Biochemist: The target is the universal stress protein UspA from Halobacteria, and the binder is a 77-residue minibinder.

Target sequence: MVDNVLVPVDDSPQASAALEYALEEFPEASITALHVIELPEGYWMAFVNSEDDFPGYEKAHSRANALLEDAVEQVSDTDRDIETAVKTGKPAREIVEHAVENGFDQIVIGSHGRKRAGRLLFGSVSESVVRTAPMTVVVVHDA

Starting binder: MRFAALLDRVAAELRRLYRAGEPQDEVELIDDDGERVTVRLMEDPDPDPDEPEPRRVFAFNRRGVLVWIPAALIEQR

This is the structural model for those sequences.
Amino acid sequence: MVDNVLVPVDDSPQASAALEYALEEFPEASITALHVIELPEGYWMAFVNSEDDFPGYEKAHSRANALLEDAVEQVSDTDRDIETAVKTGKPAREIVEHAVENGFDQIVIGSHGRKRAGRLLFGSVSESVVRTAPMTVVVVHDA
Amino acid sequence: MRFAALLDRVAAELRRLYRAGEPQDEVELIDDDGERVTVRLMEDPDPDPDEPEPRRVFAFNRRGVLVWIPAALIEQR
């Protein structure tokens, strides 16, 4: 039985589809929508003791919360509480680390998948999550 | 829900075959709607250099949703 489901969210329509899918198909699970604030790789390493020390973090964090609120609002059913979380770092790494650290049973992630030679091609984040996550990953795409 | 129940059935069938000493590269189930679900064992083609063997996953596609189940979840104990 699935108890906790992590749904990574960016500003794409695939993220809303993944969140809606998780709500409909896992009606008894706790759902957490996660957004990862991505910094240019070299930027934060030059300035920080931690990822939360960079200039503009508060504005980036407010924008991330607004994005999460918009994604939650767009799903068709509002009588379920959806938890939200914000992390900063490399998206695939932060997604998997958050899922492990908090005991999530699976990850439901949207994909910008493209078909090539009869197989789906993932976006780089979902591909990295599938390759590294130690729990079940469900990829929702336009197929 | 039907999808969550399907995941449980897939995992249970894969575990049953593993524990019986009869692991399969491909397993077929029929879901509650009568649709055929084919679960395939796959290897990650780009393995972690700190792990000497490619990571193995069971994958299936149903209605545009691709599911990846790490083989370690099936093969534990």
């Amino acid at each position: 039985m699935v108890d906790n489901v992590l749904v990574p969210v960016d500003d794409s329509p695939q993220a809303s589809a993944a969140l809606e899918y998780a709500l409909e198909e896992f009606p008894e699970a706790s759902i957490t929508a996660l957004h990862v604030i991505e910094l240019p790789e070299g930027y934060w390493m030059a300035f920080v003791n931690s990822e939360d020390d960079f200039p503009g973090y508060e504005k980036a964090h407010s924008r991330a919360n607004a994005l999460l609120e918009d994604a939650v609002e767009q799903v068709s059913d509002t009588d379920r509480d959806i938890e939200t979380a914000v992390k900063t770092g490399k998206p695939a790494r932060e997604i998997v680390e958050h899922a492990v650290e908090n005991g999530f049973d699976q990850i439901v992630i949207g994909s910008h998948g493209r078909k090539r030679a009869g197989r789906l091609l993932f976006g780089s984040v979902s591909e990295s999550v599938v390759r590294t996550a130690p729990m079940t990953v469900v990829v929702v795409h336009d197929a | 829900m039907r999808f969550a129940a399907l995941l449980d059935r897939v995992a249970a069938e894969l575990r049953r075959l593993y524990r019986a000493g009869e692991p399969q590269d491909e397993v077929e189930l029929i879901d509650d709607d009568g649709e055929r679900v084919t679960v395939r064992l796959m290897e990650d083609p780009d393995p972690d250099p700190d792990e000497p063997e490619p990571r193995r996953v069971f994958a299936f596609n149903r209605r545009g949703v691709l599911v990846w189940i790490p083989a370690a979840l099936i093969e534990q104990r």

Where do they meet?

Structural biologist: At a target strand and its neighbouring helices and loops. Leu66 and Trp68, in the binder's fourth strand, pair backbone to backbone with target Val139 and Val137. The binder's first helix rests against target Tyr21, Glu25 and Phe26, while its loops reach target Arg131. All structures and binding effects here are computed, not measured.

Biochemist: What does Ile69→Ala do to the binder?

Structural biologist: Ile69, in the fourth strand, only grazes target Thr136. Yet the mutation is predicted to weaken binding, and no reliable pose emerges. Isoleucine favors strands more than alanine does, so it may support the binder's own structure.

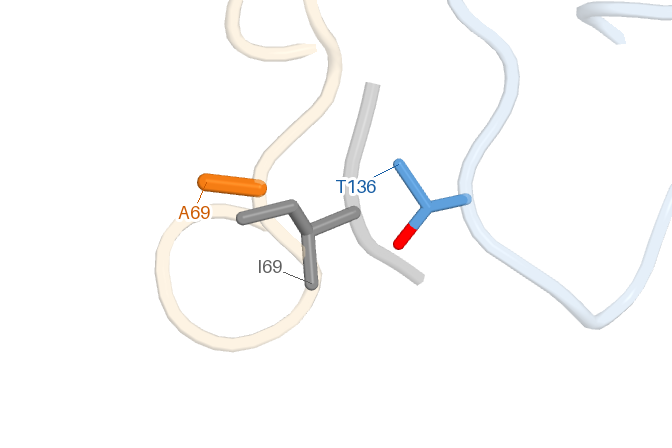
Ile69→Ala beside target Thr136, with the old side chain gray, the new one orange and the target blue. In every panel, a dashed line is a polar contact in that particular model; the description keeps to bonds found in a majority of the models.

Biochemist: And Val65→Tyr?

Structural biologist: Val65, on the same strand, lies against target Tyr21. Predicted binding weakens. The complex cannot be placed with confidence, so crowding by the larger ring is only a guess.

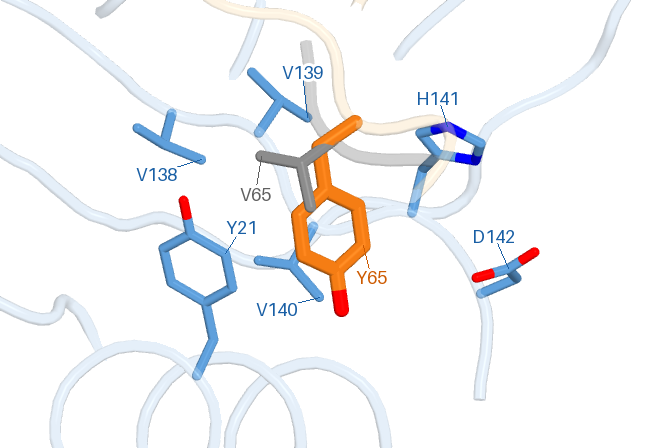
Val65→Tyr near target Tyr21 and Val140.

Biochemist: What about Met1→Ser?

Structural biologist: The binder's first residue leans on target Pro27. Serine is predicted to weaken binding and leaves the pose uncertain, perhaps because a small polar group cannot replace that nonpolar contact.

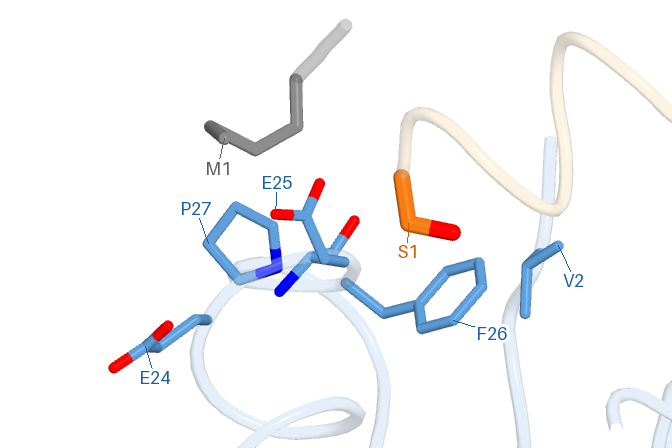
Met1→Ser laid onto the earlier design's pose, near target Phe26 and Pro27.

Biochemist: How does Asp46→Ser fare?

Structural biologist: This loop aspartate just brushes target Arg131. The variant is expected to bind more weakly, and without a dependable pose, the contacts cannot say why.

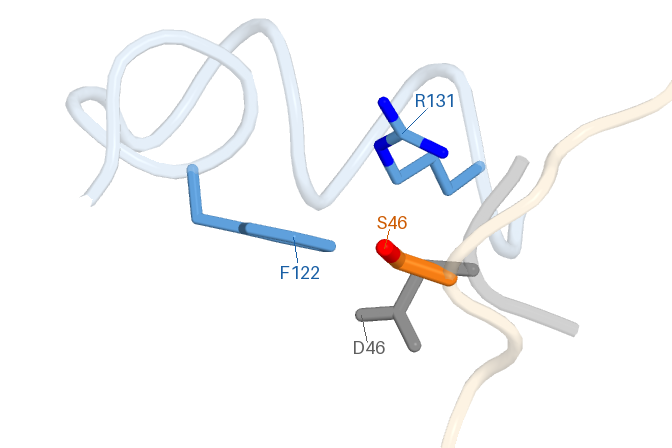
Asp46→Ser with target Phe122 and Arg131.

Biochemist: And Val65→Arg?

Structural biologist: This again replaces the valine against target Tyr21. It is predicted to weaken binding, with no trustworthy pose, so the starting design remains the incumbent. Both replacements are larger and more polar, suggesting that a compact nonpolar residue suits this spot.

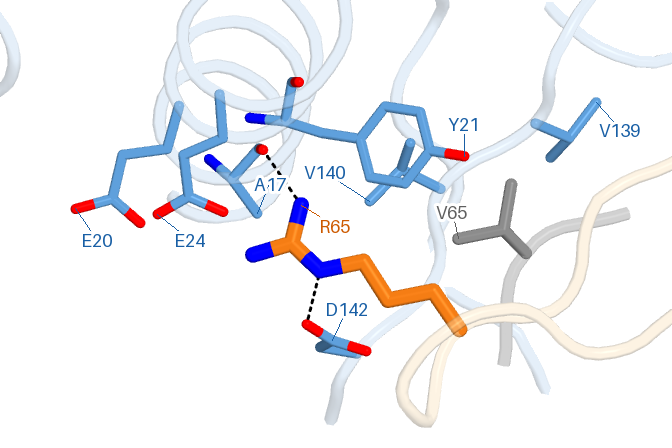
Val65→Arg near target Glu20, Tyr21 and Glu24.

Biochemist: What happens with Asn61→Glu?

Structural biologist: Asn61, in the third strand, has no consistent contact with the target. The mutation is predicted to strengthen binding greatly, and this variant becomes the incumbent. Glu61 skims target His141, while binder Leu7 shifts from target Phe26 to Thr136. A carboxylate near histidine could be favorable, but so faint a contact hardly explains so large a gain.

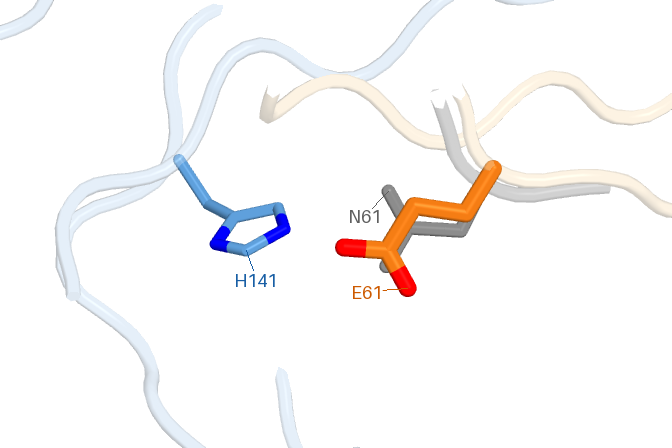
Asn61→Glu beside target His141.

Biochemist: On that background, what does Arg2→His do?

Structural biologist: Arg2, in the opening loop, lightly touches target Glu25. Predicted binding strengthens, and the mutation is kept. His2 hydrogen-bonds to the backbone of target Glu24 and rests on Pro27. Binder Ala4 gains a backbone hydrogen bond with target Glu25, and binder Leu7 meets target Phe26 and Gln106, though binder Val65 loses target Val138. The start of the binder may settle more snugly.

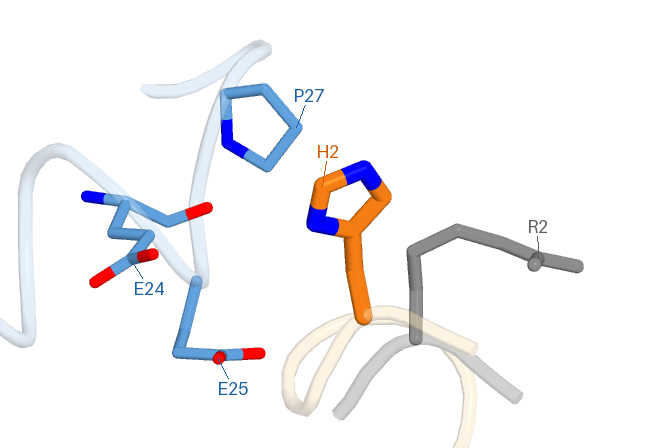
Arg2→His with target Glu24, Glu25 and Pro27.

Biochemist: And next door, Phe3→Met?

Structural biologist: Phe3, in the first helix, nestles among target Tyr21, Glu25, Phe26 and Val138. Methionine is predicted to strengthen binding and joins the incumbent. It keeps those contacts except Val138, along with a backbone hydrogen bond to target Glu25. A flexible side chain may fit more easily than a rigid ring.

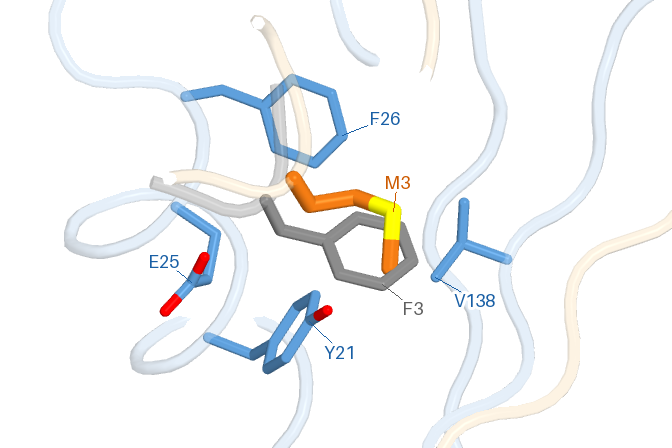
Phe3→Met among target Tyr21, Glu25, Phe26 and Val138.

Biochemist: What if position 2 goes back, His2→Arg?

Structural biologist: His2 now lies against target Glu25 and Pro27. Predicted binding is about the same, so histidine stays. Arginine makes both contacts and bonds to the backbone of target Glu24, while binder Asp44 gains packing against target Arg131. With binder Met3 present, either residue seems to serve, so histidine's earlier advantage may depend on context.

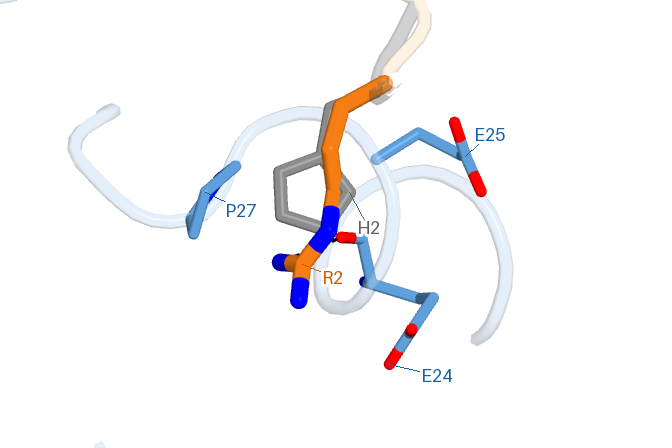
His2→Arg with target Glu24, Glu25 and Pro27.

Biochemist: How about Asp8→Met?

Structural biologist: Asp8, in the first helix, has no lasting partner on the target. Modelled binding hardly changes, and the incumbent stands. The methionine reaches the target's own Met1, but a chain end may be too mobile to offer much.

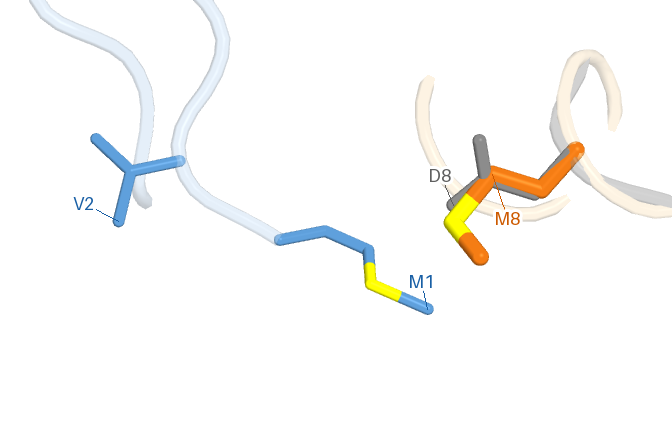
Asp8→Met near target Met1 and Val2.

Biochemist: And Pro45→Leu?

Structural biologist: This loop proline grazes target Arg131. Predicted binding stays level, so proline remains. Leucine finds no stable contact, suggesting that the position contributes little.

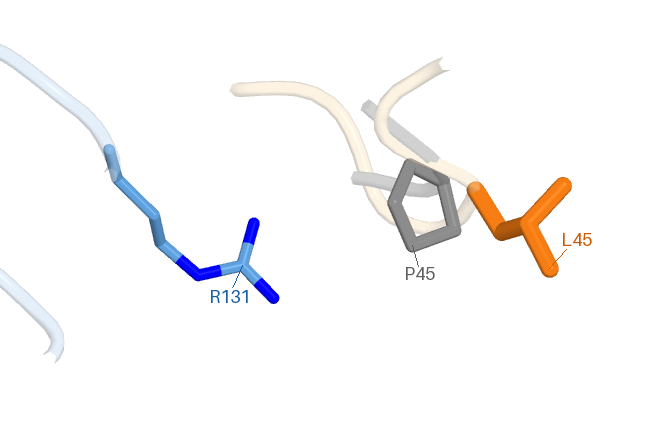
Pro45→Leu near target Arg131.

Biochemist: What does Val67→Met do?

Structural biologist: Val67 sits against target Val138, between the binder's two strand-pairing residues. The mutation is predicted to weaken binding sharply and is dropped. Methionine still touches Val138, but binder Leu7 loses target Gln106. The longer side chain may crowd the junction of strand and helix, and it lacks valine's strand-favoring branch.

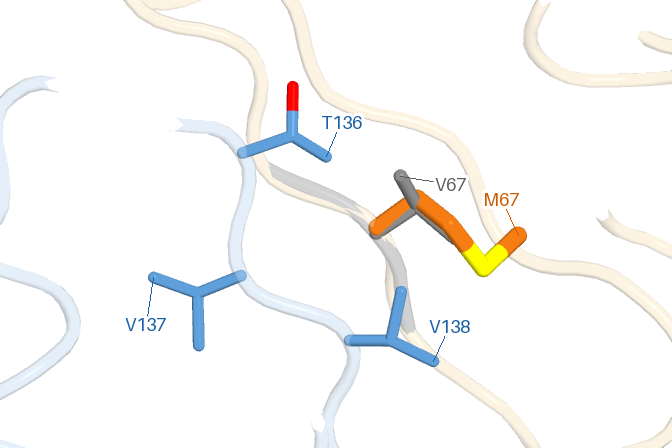
Val67→Met opposite target Thr136, Val137 and Val138.

Biochemist: And Asp46→Val?

Structural biologist: Asp46 still only brushes target Arg131. Expected binding is essentially unchanged, and aspartate stays. Valine meets target Phe122 and Glu127, and binder Asp48 reaches target Arg131, without net benefit. Since valine also removes the charge, charge loss alone is unlikely to explain the serine result, though the background differs.

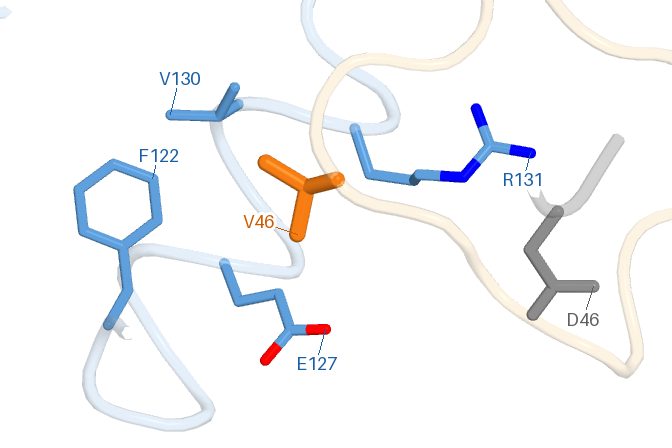
Asp46→Val near target Phe122, Glu127 and Arg131, with the old binder laid onto the new pose.

Biochemist: What about Val57→Trp?

Structural biologist: Val57, in the third strand, makes no regular contact with the target. Tryptophan is predicted to strengthen binding and is carried forward. It lies against target Val130 and Arg131 and hydrogen-bonds to the Val130 backbone. Binder Arg55 trades its bond to that backbone for one to target Thr132, and binder Trp68 gains target Leu120. The indole probably spans a gap that valine cannot, supplying both a broad surface and a hydrogen-bond donor.

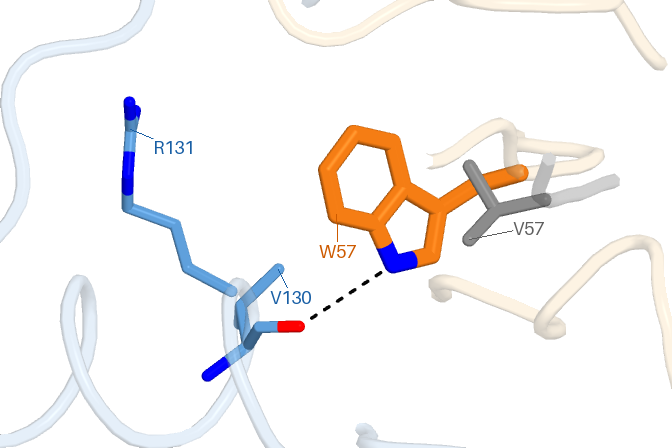
Val57→Trp beside target Val130 and Arg131.

Biochemist: How does Asp44→Tyr compare?

Structural biologist: Asp44, in a loop, forms a salt bridge with target Arg131. Predicted binding holds steady, and the incumbent stays. Tyrosine touches target Leu120, while binder Asp46 loses its backbone bond to target Arg131, and binder Arg55 loses its packing there and its bond to target Thr132. The new contact may offset those losses.

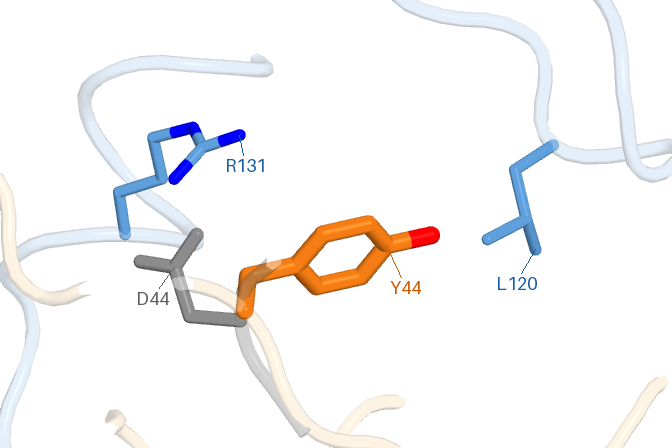
Asp44→Tyr with target Leu120 and Arg131.

Biochemist: And Asp44→Lys?

Structural biologist: That reverses the binder's charge in the same salt bridge. Again predicted binding barely moves, so aspartate is retained. Lysine lies along target Arg131, and binder Asp46 and Arg55 lose the same contacts as with tyrosine. Together, these variants suggest that the bridge is worth little, as is common for exposed ones.

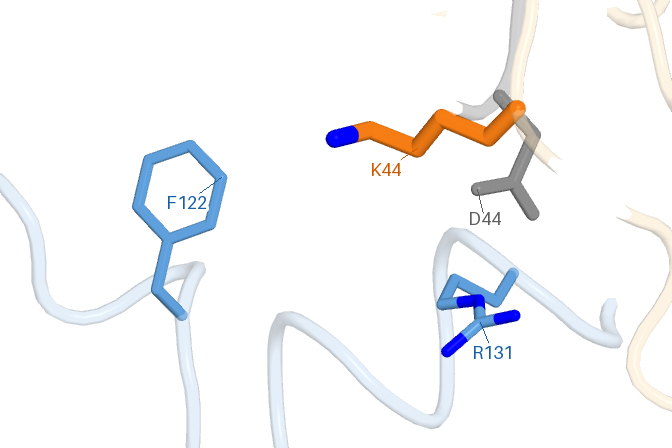
Asp44→Lys with target Phe122 and Arg131.

Biochemist: What does Leu66→Ile do?

Structural biologist: Leu66, in the fourth strand, touches target Phe122 and pairs with Val139. Computed binding is comparable, so leucine stays. Isoleucine preserves both interactions, probably the ones that matter, and adds target His141. Binder Gly64 gains a bond to the His141 backbone and binder Val65 reaches target Val138, with no evident benefit.

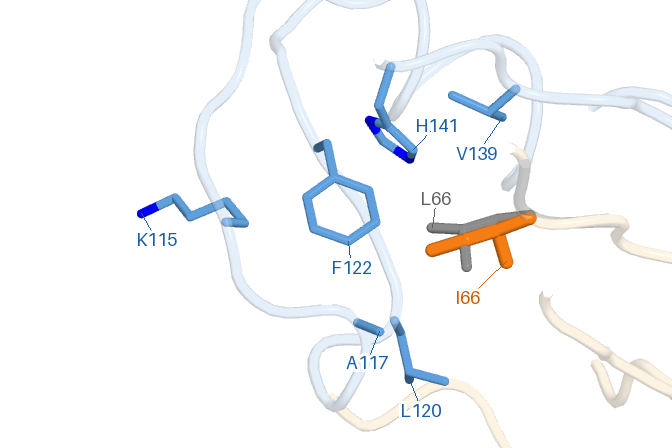
Leu66→Ile near target Phe122, Val139 and His141.

Biochemist: Which design ranks best overall?

Structural biologist: The one with Arg2→His + Phe3→Met + Val57→Trp + Asn61→Glu. It is predicted to bind far more strongly than the start, and its interface is modelled with confidence.

Final binder: MHMAALLDRVAAELRRLYRAGEPQDEVELIDDDGERVTVRLMEDPDPDPDEPEPRRWFAFERRGVLVWIPAALIEQR

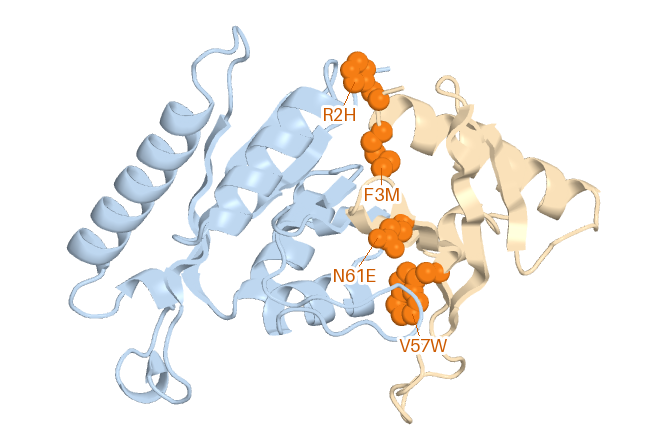
The final complex, with the target pale blue, the binder pale orange and side chains that differ from the start as orange spheres.

Biochemist: So what does this target want from a binder?

Structural biologist: The predictions favor a strand paired with target Val137 and Val139, carrying compact, branched side chains: valine at binder positions 65 and 67, leucine or isoleucine at 66, and isoleucine at 69. Binder Trp68, Pro70 and Leu73 add nonpolar contacts, though no variant tests them. Around that strand, they favor glutamate at 61 near target His141, tryptophan at 57 against target Val130 and Arg131, methionine at 3 against target Tyr21 and Phe26, and histidine at 2, where arginine does as well once Met3 is present.

Extra nonpolar contacts from binder positions 8, 44 and 46 bring no predicted gain. The predictions argue against serine at 1 or 46, alanine at 69, tyrosine or arginine at 65 and, above all, the longer methionine at 67.